# Fitting a helical minibinder to a DUF2059 domain-containing protein

The surface covered by the binder is a largely helical patch of a DUF2059 domain-containing protein from Bacteroidales, where leucine, methionine, phenylalanine and isoleucine side chains lie next to lysines. The structures here are models, so every effect on binding is a prediction, not a measurement.

Target sequence: MKKIILTLILALTASTAMLKAQAAISPEFEADIRKALTLTKGKETMSATMSATFEGMSAQLGMTAEETQAMSRFIVDKIYPKVEVKMIELWASHFTHEEVKGIVAFYETPVGRKMGEKAPVLAAEGAKIGAGLSSDIQAAVMQFMQQKK

Starting binder, 71 residues: SKELQEVLQENRTKMEELMRRFFKAFKDYMATDPDDPKHEEYAEKALELLEEMFESQEETARKIEEIIANS

Predicted structure:
């Protein structure tokens, strides 16, 4: 249990280290990507997802929900500047500057703003749904293995 | 492979130790008054341990890549 969740956190960290976007990024392109990351609530989504994961481990950690939320904020506040640099490189490798301007324009519409505002809670609740399904799958596998004798 | 299983086991052992120390430092940070000089000391210790965890993961990723490349 602890080891599976810890492995997921470590795998997410390791996968971001494997991408190399070496193209030069103009200051204007970088600024528009950063604006898109802000409008899409990238930092808040990372914090909410991490908090949801740690809340699923609260009994194992001996921590309250408030403590897990505070811990998630502490971690994200310290690491997000490094994550943001890598995210800017990732976006620049997948989008043109014109496409990023279009993404920004969409998130500045009323429905786009609502999508941005809801992103953290949807990600956190999605993580809890996925954790519940993974637990159910593990239980079914263990029952099957016991029945094989 | 056996070599891969050993790298993963070493990483798991190291990460469990670092994570335990990180949680302790973070709890000390939460329990300390923000005006106490120790509050910032605990924050810095927690940050150092967090950075060690990320560095350890980068090293493990390199070892895994080398094992795959040589297989």
């Amino acid at each position: 249990m602890k080891k599976i969740i810890l492995t997921l956190i470590l795998a997410l960290t390791a996968s971001t280290a494997m991408l190399k976007a070496q193209a030069a990024i103009s200051p204007e392109f970088e600024a528009d990507i950063r604006k898109a990351l802000t409008l899409t609530k990238g930092k808040e989504t990372m914090s909410a997802t991490m908090s949801a994961t740690f809340e699923g481990m609260s009994a194992q950690l001996g921590m309250t929900a408030e403590e897990t939320q505070a811990m998630s904020r502490f971690i994200v506040d310290k690491i997000y500047p490094k994550v943001e640099v890598k995210m800017i490189e990732l976006w620049a490798s997948h989008f043109t500057h014109e496409e990023v301007k279009g993404i920004v324009a969409f998130y500045e519409t009323p429905v786009g703003r609502k999508m941005g505002e809801k992103a953290p809670v949807l990600a956190a609740e999605g993580a809890k749904i996925g954790a519940g399904l993974s637990s159910d799958i593990q239980a079914a596998v263990m029952q099957f293995m016991q029945q094989k004798k | 492979s056996k070599e891969l299983q050993e790298v993963l086991q070493e990483n798991r052992t190291k990460m469990e130790e670092l994570m335990r120390r990180f949680f302790k430092a973070f709890k000390d940070y939460m329990a300390t008054d923000p005006d106490d000089p120790k509050h910032e000391e605990y924050a810095e210790k927690a940050l150092e341990l967090l950075e060690e965890m990320f560095e350890s993961q980068e090293e493990t990723a390199r070892k895994i890549e080398e094992i795959i490349a040589n297989s």

At the start, Phe22, Phe23, Phe26 and Met30 in the binder's first helix cover the target's Leu61, Met63, Ala70, Met71, Phe74 and Ile75. From its second helix, Ala46, Leu47, Leu50 and Phe54 meet the target's Phe74, Ile75, Lys78 and Ile79. Every swap is made in the binder, and each mutant is compared with the parent, the best design so far.

## Mutant 1: p.Phe23Asn and p.Lys27Leu

Together, p.Phe23Asn and p.Lys27Leu are predicted to be damaging. In the parent's first helix, Phe23 rests against target Leu61 and Met71, while Lys27 hydrogen-bonds to the backbone of target Gly62. The mutant has no reliable placement. Asparagine offers little hydrophobic surface and leucine's side chain cannot hydrogen-bond, so either swap could be responsible.

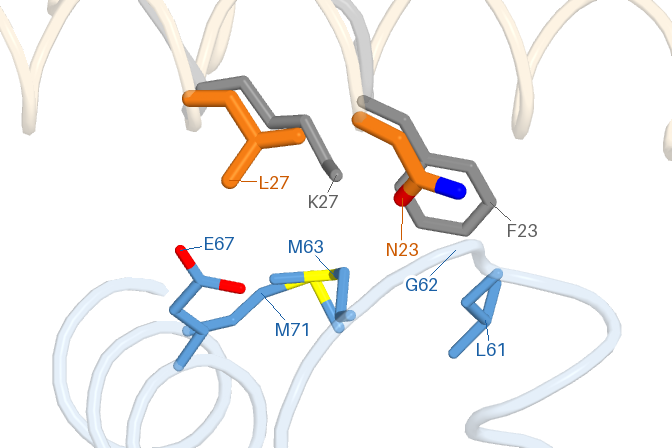
Binder swaps p.Phe23Asn and p.Lys27Leu near target Leu61, Gly62 and Met71, with old side chains gray, new ones orange and target residues blue. In every panel, a dashed line is a polar contact in that particular model; the text follows the consensus of the predictions, so the two can differ.

## Mutant 2: p.Gln57Met and p.Glu58Val

With p.Gln57Met and p.Glu58Val in the second helix, the binder is predicted to bind worse. Neither original residue touches the target consistently, yet the mutant's position becomes uncertain. Lost contacts do not explain this result.

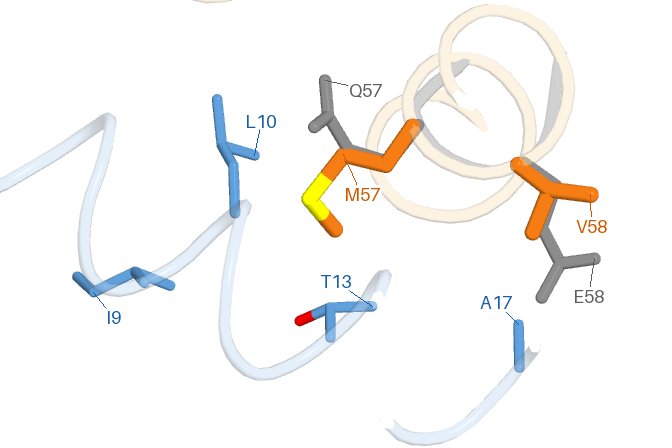
Swaps p.Gln57Met and p.Glu58Val, overlaid on the parent's pose, near target Ile9, Leu10, Thr13 and Ala17.

## Mutant 3: p.Phe22Tyr and p.Leu50Pro

For p.Phe22Tyr with p.Leu50Pro, the predicted effect is negative. Binder Phe22 lies against target Met71, Phe74 and Ile75, and binder Leu50 against target Ile75 and Ile79. No dependable complex emerges for the mutant. Proline may disrupt the second helix, and tyrosine's hydroxyl may fit poorly among nonpolar neighbors.

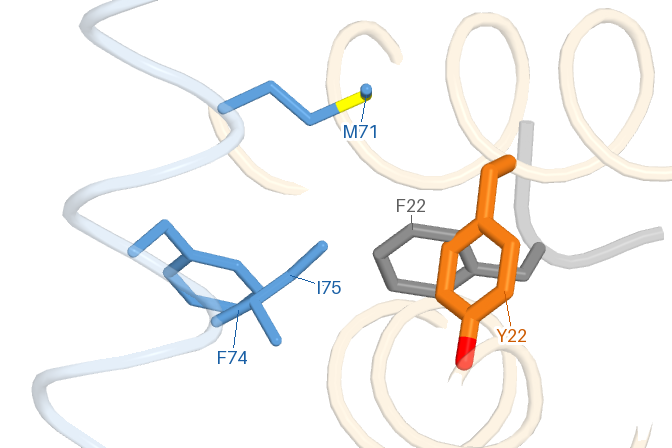
Swap p.Phe22Tyr beside target Met71, Phe74 and Ile75.

## Mutant 4: p.Tyr29Val and p.Leu50Ile

The pair p.Tyr29Val and p.Leu50Ile is predicted to bind worse. Binder Tyr29 only grazes target Phe74, whereas binder Leu50 sits against target Ile75 and Ile79. The mutant cannot be placed with confidence. Both new residues branch close to the backbone, which suits helices less well and may disturb packing even though they are hydrophobic.

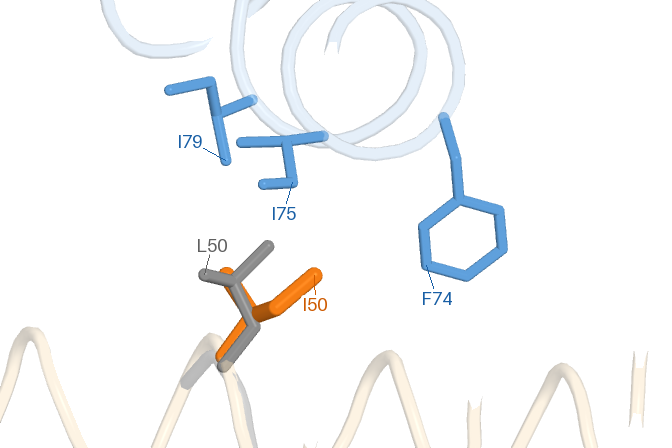
Swap p.Leu50Ile, overlaid on the parent's pose, near target Phe74, Ile75 and Ile79.

## Mutant 5: p.Leu47Glu

The single swap p.Leu47Glu is predicted to be advantageous. In the second helix, Leu47 leans on target Lys78. Glutamate keeps that contact and adds a salt bridge, while binder Leu50 gains contact with target Phe74. Lysine has a hydrocarbon stem and a charged tip, and glutamate probably helps by complementing both. This mutant becomes the parent.

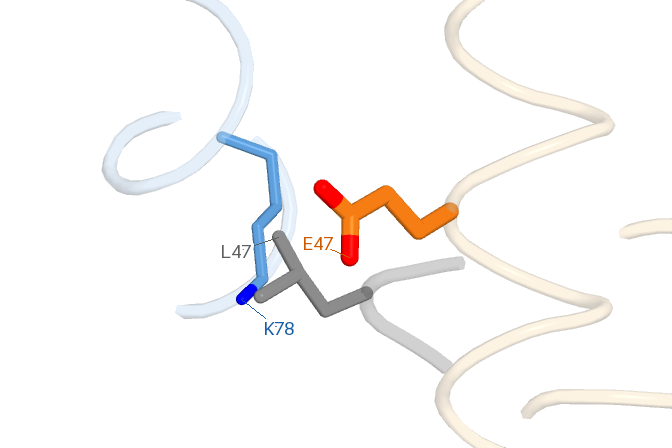
Swap p.Leu47Glu beside target Lys78.

## Mutant 6: p.Arg12Val and p.Phe23Asp

Combining p.Arg12Val with p.Phe23Asp gives a negative predicted effect. Binder position 12 has no persistent target contact before or after. Binder Phe23 touches target Ile4, Leu61 and Met71, and aspartate loses these contacts. A short, charged side chain facing a hydrophobic patch is the likelier cause, although it is not tested alone.

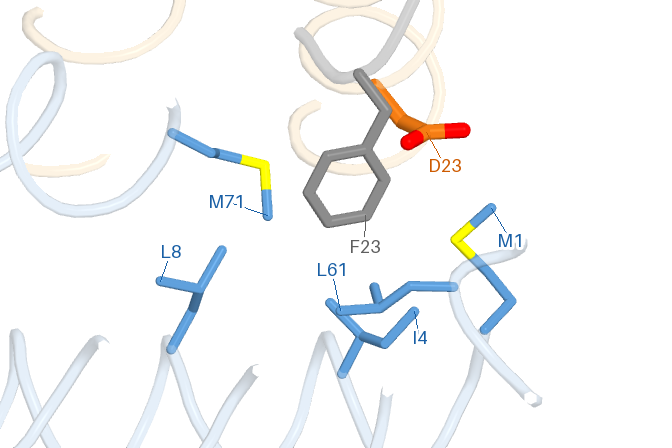
Swap p.Phe23Asp near target Ile4, Leu61 and Met71.

## Mutant 7: p.Glu16Gln and p.Glu65Ala

The swaps p.Glu16Gln and p.Glu65Ala are predicted to be tolerated. Binder Glu16 merely brushes target Ile5, and Gln16 makes no lasting contact. Binder position 65 stays clear of the target with either residue. These charges appear to matter little, and the parent is retained.

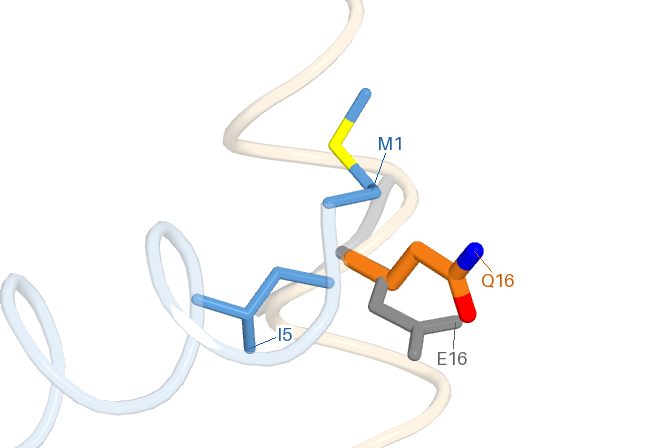
Swap p.Glu16Gln near target Met1 and Ile5.

## Mutant 8: p.Leu50Trp and p.Phe54Ser

With p.Leu50Trp and p.Phe54Ser, the binder is predicted to bind far worse. In the parent's second helix, Leu50 nestles against target Phe74, Ile75 and Lys78, and Phe54 against target Ser15, Thr16 and Lys82. The mutant finds no convincing position. Tryptophan may crowd one site while serine leaves the other unfilled, but their effects cannot be separated.

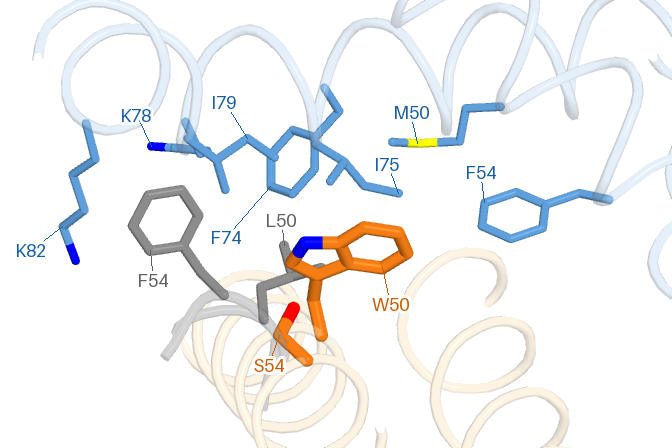
Swaps p.Leu50Trp and p.Phe54Ser near target Phe74, Ile75, Lys78, Ile79 and Lys82.

## Mutant 9: p.Gln5Ile and p.Gln57Arg

Together, p.Gln5Ile and p.Gln57Arg leave predicted binding about the same. Binder position 5 stays off the target. Binder Gln57 now touches target Leu12 and hydrogen-bonds to Thr13, but arginine keeps neither interaction. The salt bridge from binder Glu51 to target Lys82 also disappears. These contacts seem dispensable here, and the parent stays.

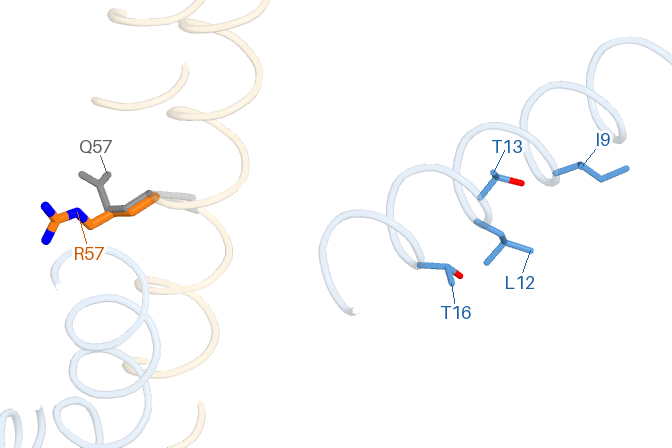
Swap p.Gln57Arg near target Leu12 and Thr13.

## Mutant 10: p.Glu65His

The predicted effect of p.Glu65His is neutral. Unlike glutamate, histidine at this second-helix position reaches target Met18, and binder Met15 gains contact with target Ile9. Extra packing near the target's N-terminus brings no evident benefit, so the swap is not kept.

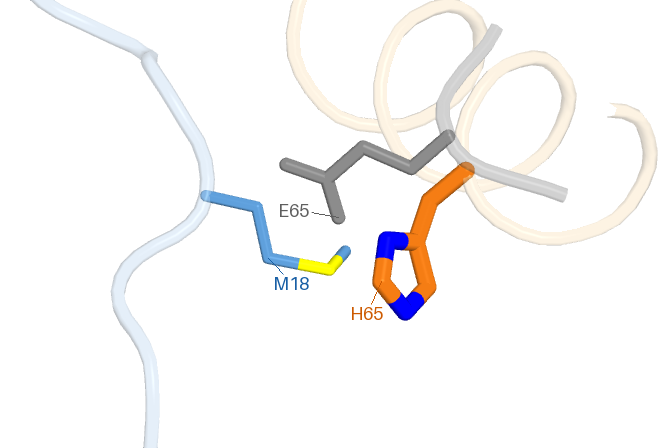
Swap p.Glu65His beside target Met18.

## Mutant 11: p.Gln5Leu

Near the start of the first helix, p.Gln5Leu is predicted to be tolerated. Neither side chain holds a contact with the target, though binder Met15 again picks up target Ile9. The added hydrophobic surface apparently has nothing to bury against, and the parent stands.

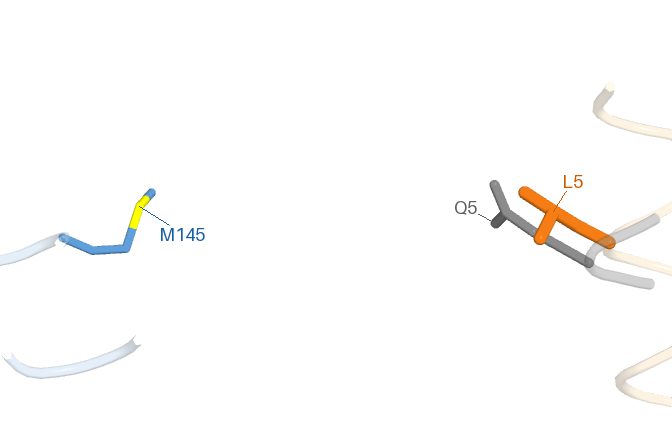
Swap p.Gln5Leu with target Met145.

## Mutant 12: p.Asn11Leu

The swap p.Asn11Leu makes little predicted difference. The binder shifts on the target, but neither asparagine nor leucine at this first-helix position makes a stable contact. The swap is not carried forward.

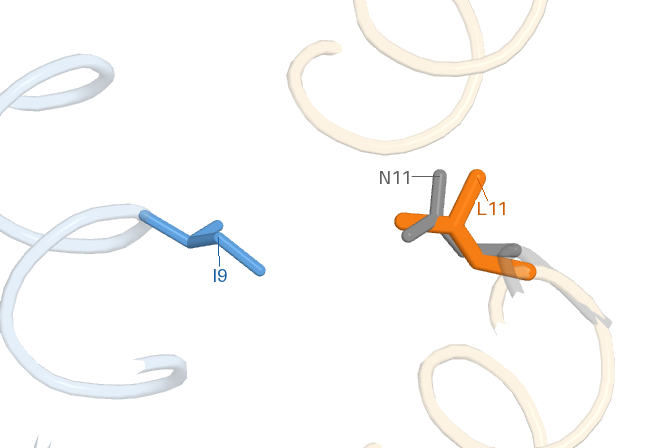
Swap p.Asn11Leu with target Ile9.

## Mutant 13: p.Glu51Gln

In the second helix, p.Glu51Gln is predicted to be tolerated. Glutamate forms a salt bridge with target Lys82, whereas neutral glutamine only skims it. As in mutant 9, this bridge seems to add little, perhaps because water competes for the charges. The parent is unchanged.

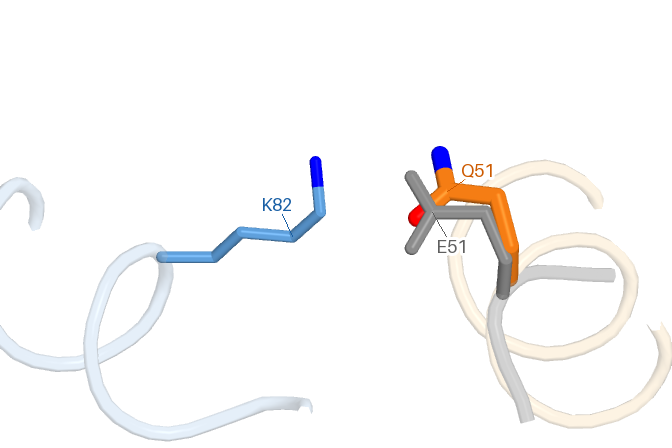
Swap p.Glu51Gln beside target Lys82.

## Mutant 14: p.Glu16Gln and p.Phe23Leu

The combination of p.Glu16Gln and p.Phe23Leu is predicted to bind better. Binder Gln16 settles against target Ile5, which glutamate only brushes. Binder Leu23 gives up target Ile4 but keeps Leu61 and Met71. Unlike asparagine or aspartate, leucine preserves the hydrophobic character of this position, and it may fit more easily than a ring. The neutral result of mutant 7, which also carries Gln16, hints that Leu23 matters, but neither swap is isolated. Both pass into the new parent.

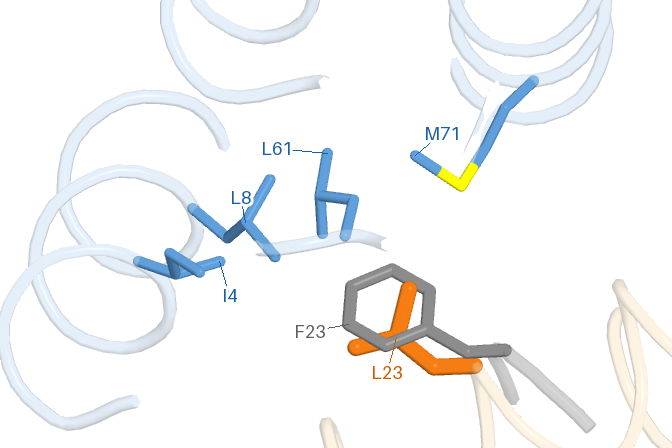
Swap p.Phe23Leu near target Ile4, Leu61 and Met71.

## Mutant 15: p.Phe26Tyr and p.Glu51Asp

For p.Phe26Tyr with p.Glu51Asp, the predicted effect is positive. Binder Tyr26 keeps phenylalanine's packing against target Met63, Met71 and Phe74, loses Ala70, and adds a hydrogen bond to the backbone of Met71. In this parent, binder Glu51 hardly reaches target Lys82, but the shorter aspartate forms salt bridges with both Lys78 and Lys82. Binder Glu47 also gains contact with target Phe74.

Given mutant 13, any benefit at position 51 probably depends on placement as well as charge. Either swap could account for the gain, and both are carried forward.

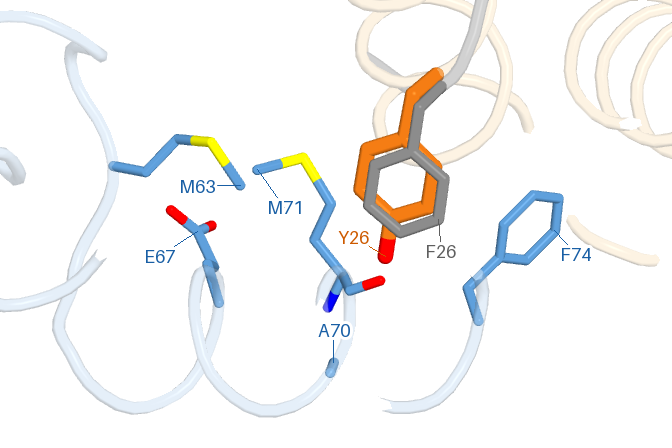
Swap p.Phe26Tyr near target Met63, Ala70, Met71 and Phe74.

## Mutant 16: p.Leu23His and p.Leu50Phe

Together, p.Leu23His and p.Leu50Phe are predicted to be damaging. The binder adopts a different pose. Binder Leu23 touches target Leu61 and Met71, whereas histidine meets Met63, Glu67 and Met71 and hydrogen-bonds to Glu67. Binder Leu50 touches target Phe74, Ile75 and Lys78, whereas phenylalanine meets the target's Met50, Phe54, Ile75 and Ile79. A polar ring at 23 or extra bulk at 50 may displace the helices, and the new contacts apparently do not compensate. The parent is kept.

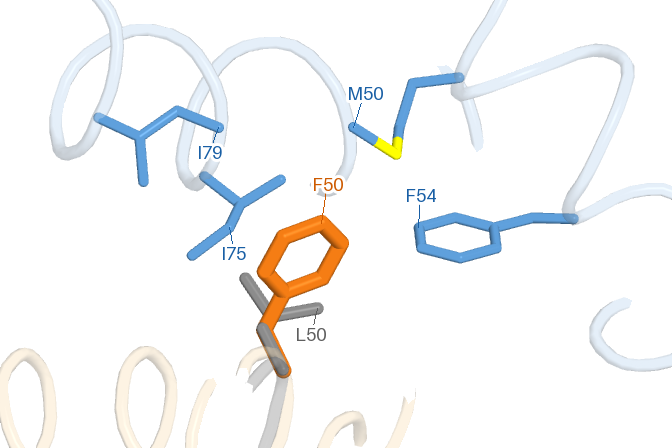
Swap p.Leu50Phe, with the old binder overlaid on the new pose, near target Met50, Phe54, Ile75 and Ile79.

## What the target wants from a binder

The best design overall is mutant 15, which carries p.Glu16Gln, p.Phe23Leu, p.Phe26Tyr, p.Leu47Glu and p.Glu51Asp. It is predicted to bind far better than the starting design, and its interface is modeled with confidence.

Final binder: SKELQEVLQENRTKMQELMRRFLKAYKDYMATDPDDPKHEEYAEKAEELLDEMFESQEETARKIEEIIANS

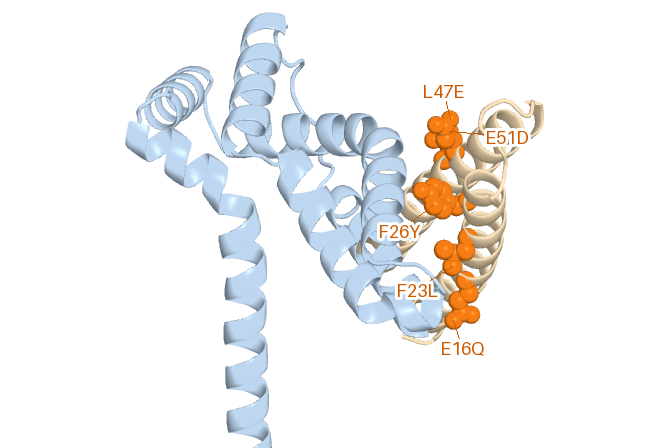
The final complex, with the target pale blue, the binder pale orange and side chains that differ from the start as orange spheres.

The predictions favor a hydrophobic center. Binder Phe22, Leu23, Tyr26 and Leu50 cover target Leu61, Met63, Met71, Phe74 and Ile75, supported by binder Tyr29, Met30 and Ala46. Position 23 suits a nonpolar side chain, position 26 an aromatic ring that can also hydrogen-bond, and position 50 leucine. At the edge, binder Lys27 hydrogen-bonds to the backbone of target Leu61.

Along the target's lysines, the predictions favor acidic partners: binder Glu47 against Lys78, Asp51 bridging Lys78 and Lys82, and Glu58 pairing with Lys86. Binder Phe54 packs against target Lys82 and Lys86. Of these choices, only Glu47 shows a predicted benefit as a single swap.

The predictions disfavor polar residues at binder position 23, and proline, isoleucine or aromatic rings at 50, although each appears only alongside another swap. Swaps at binder positions 5, 11 and 65, away from the hydrophobic center and the lysines, offer little predicted gain.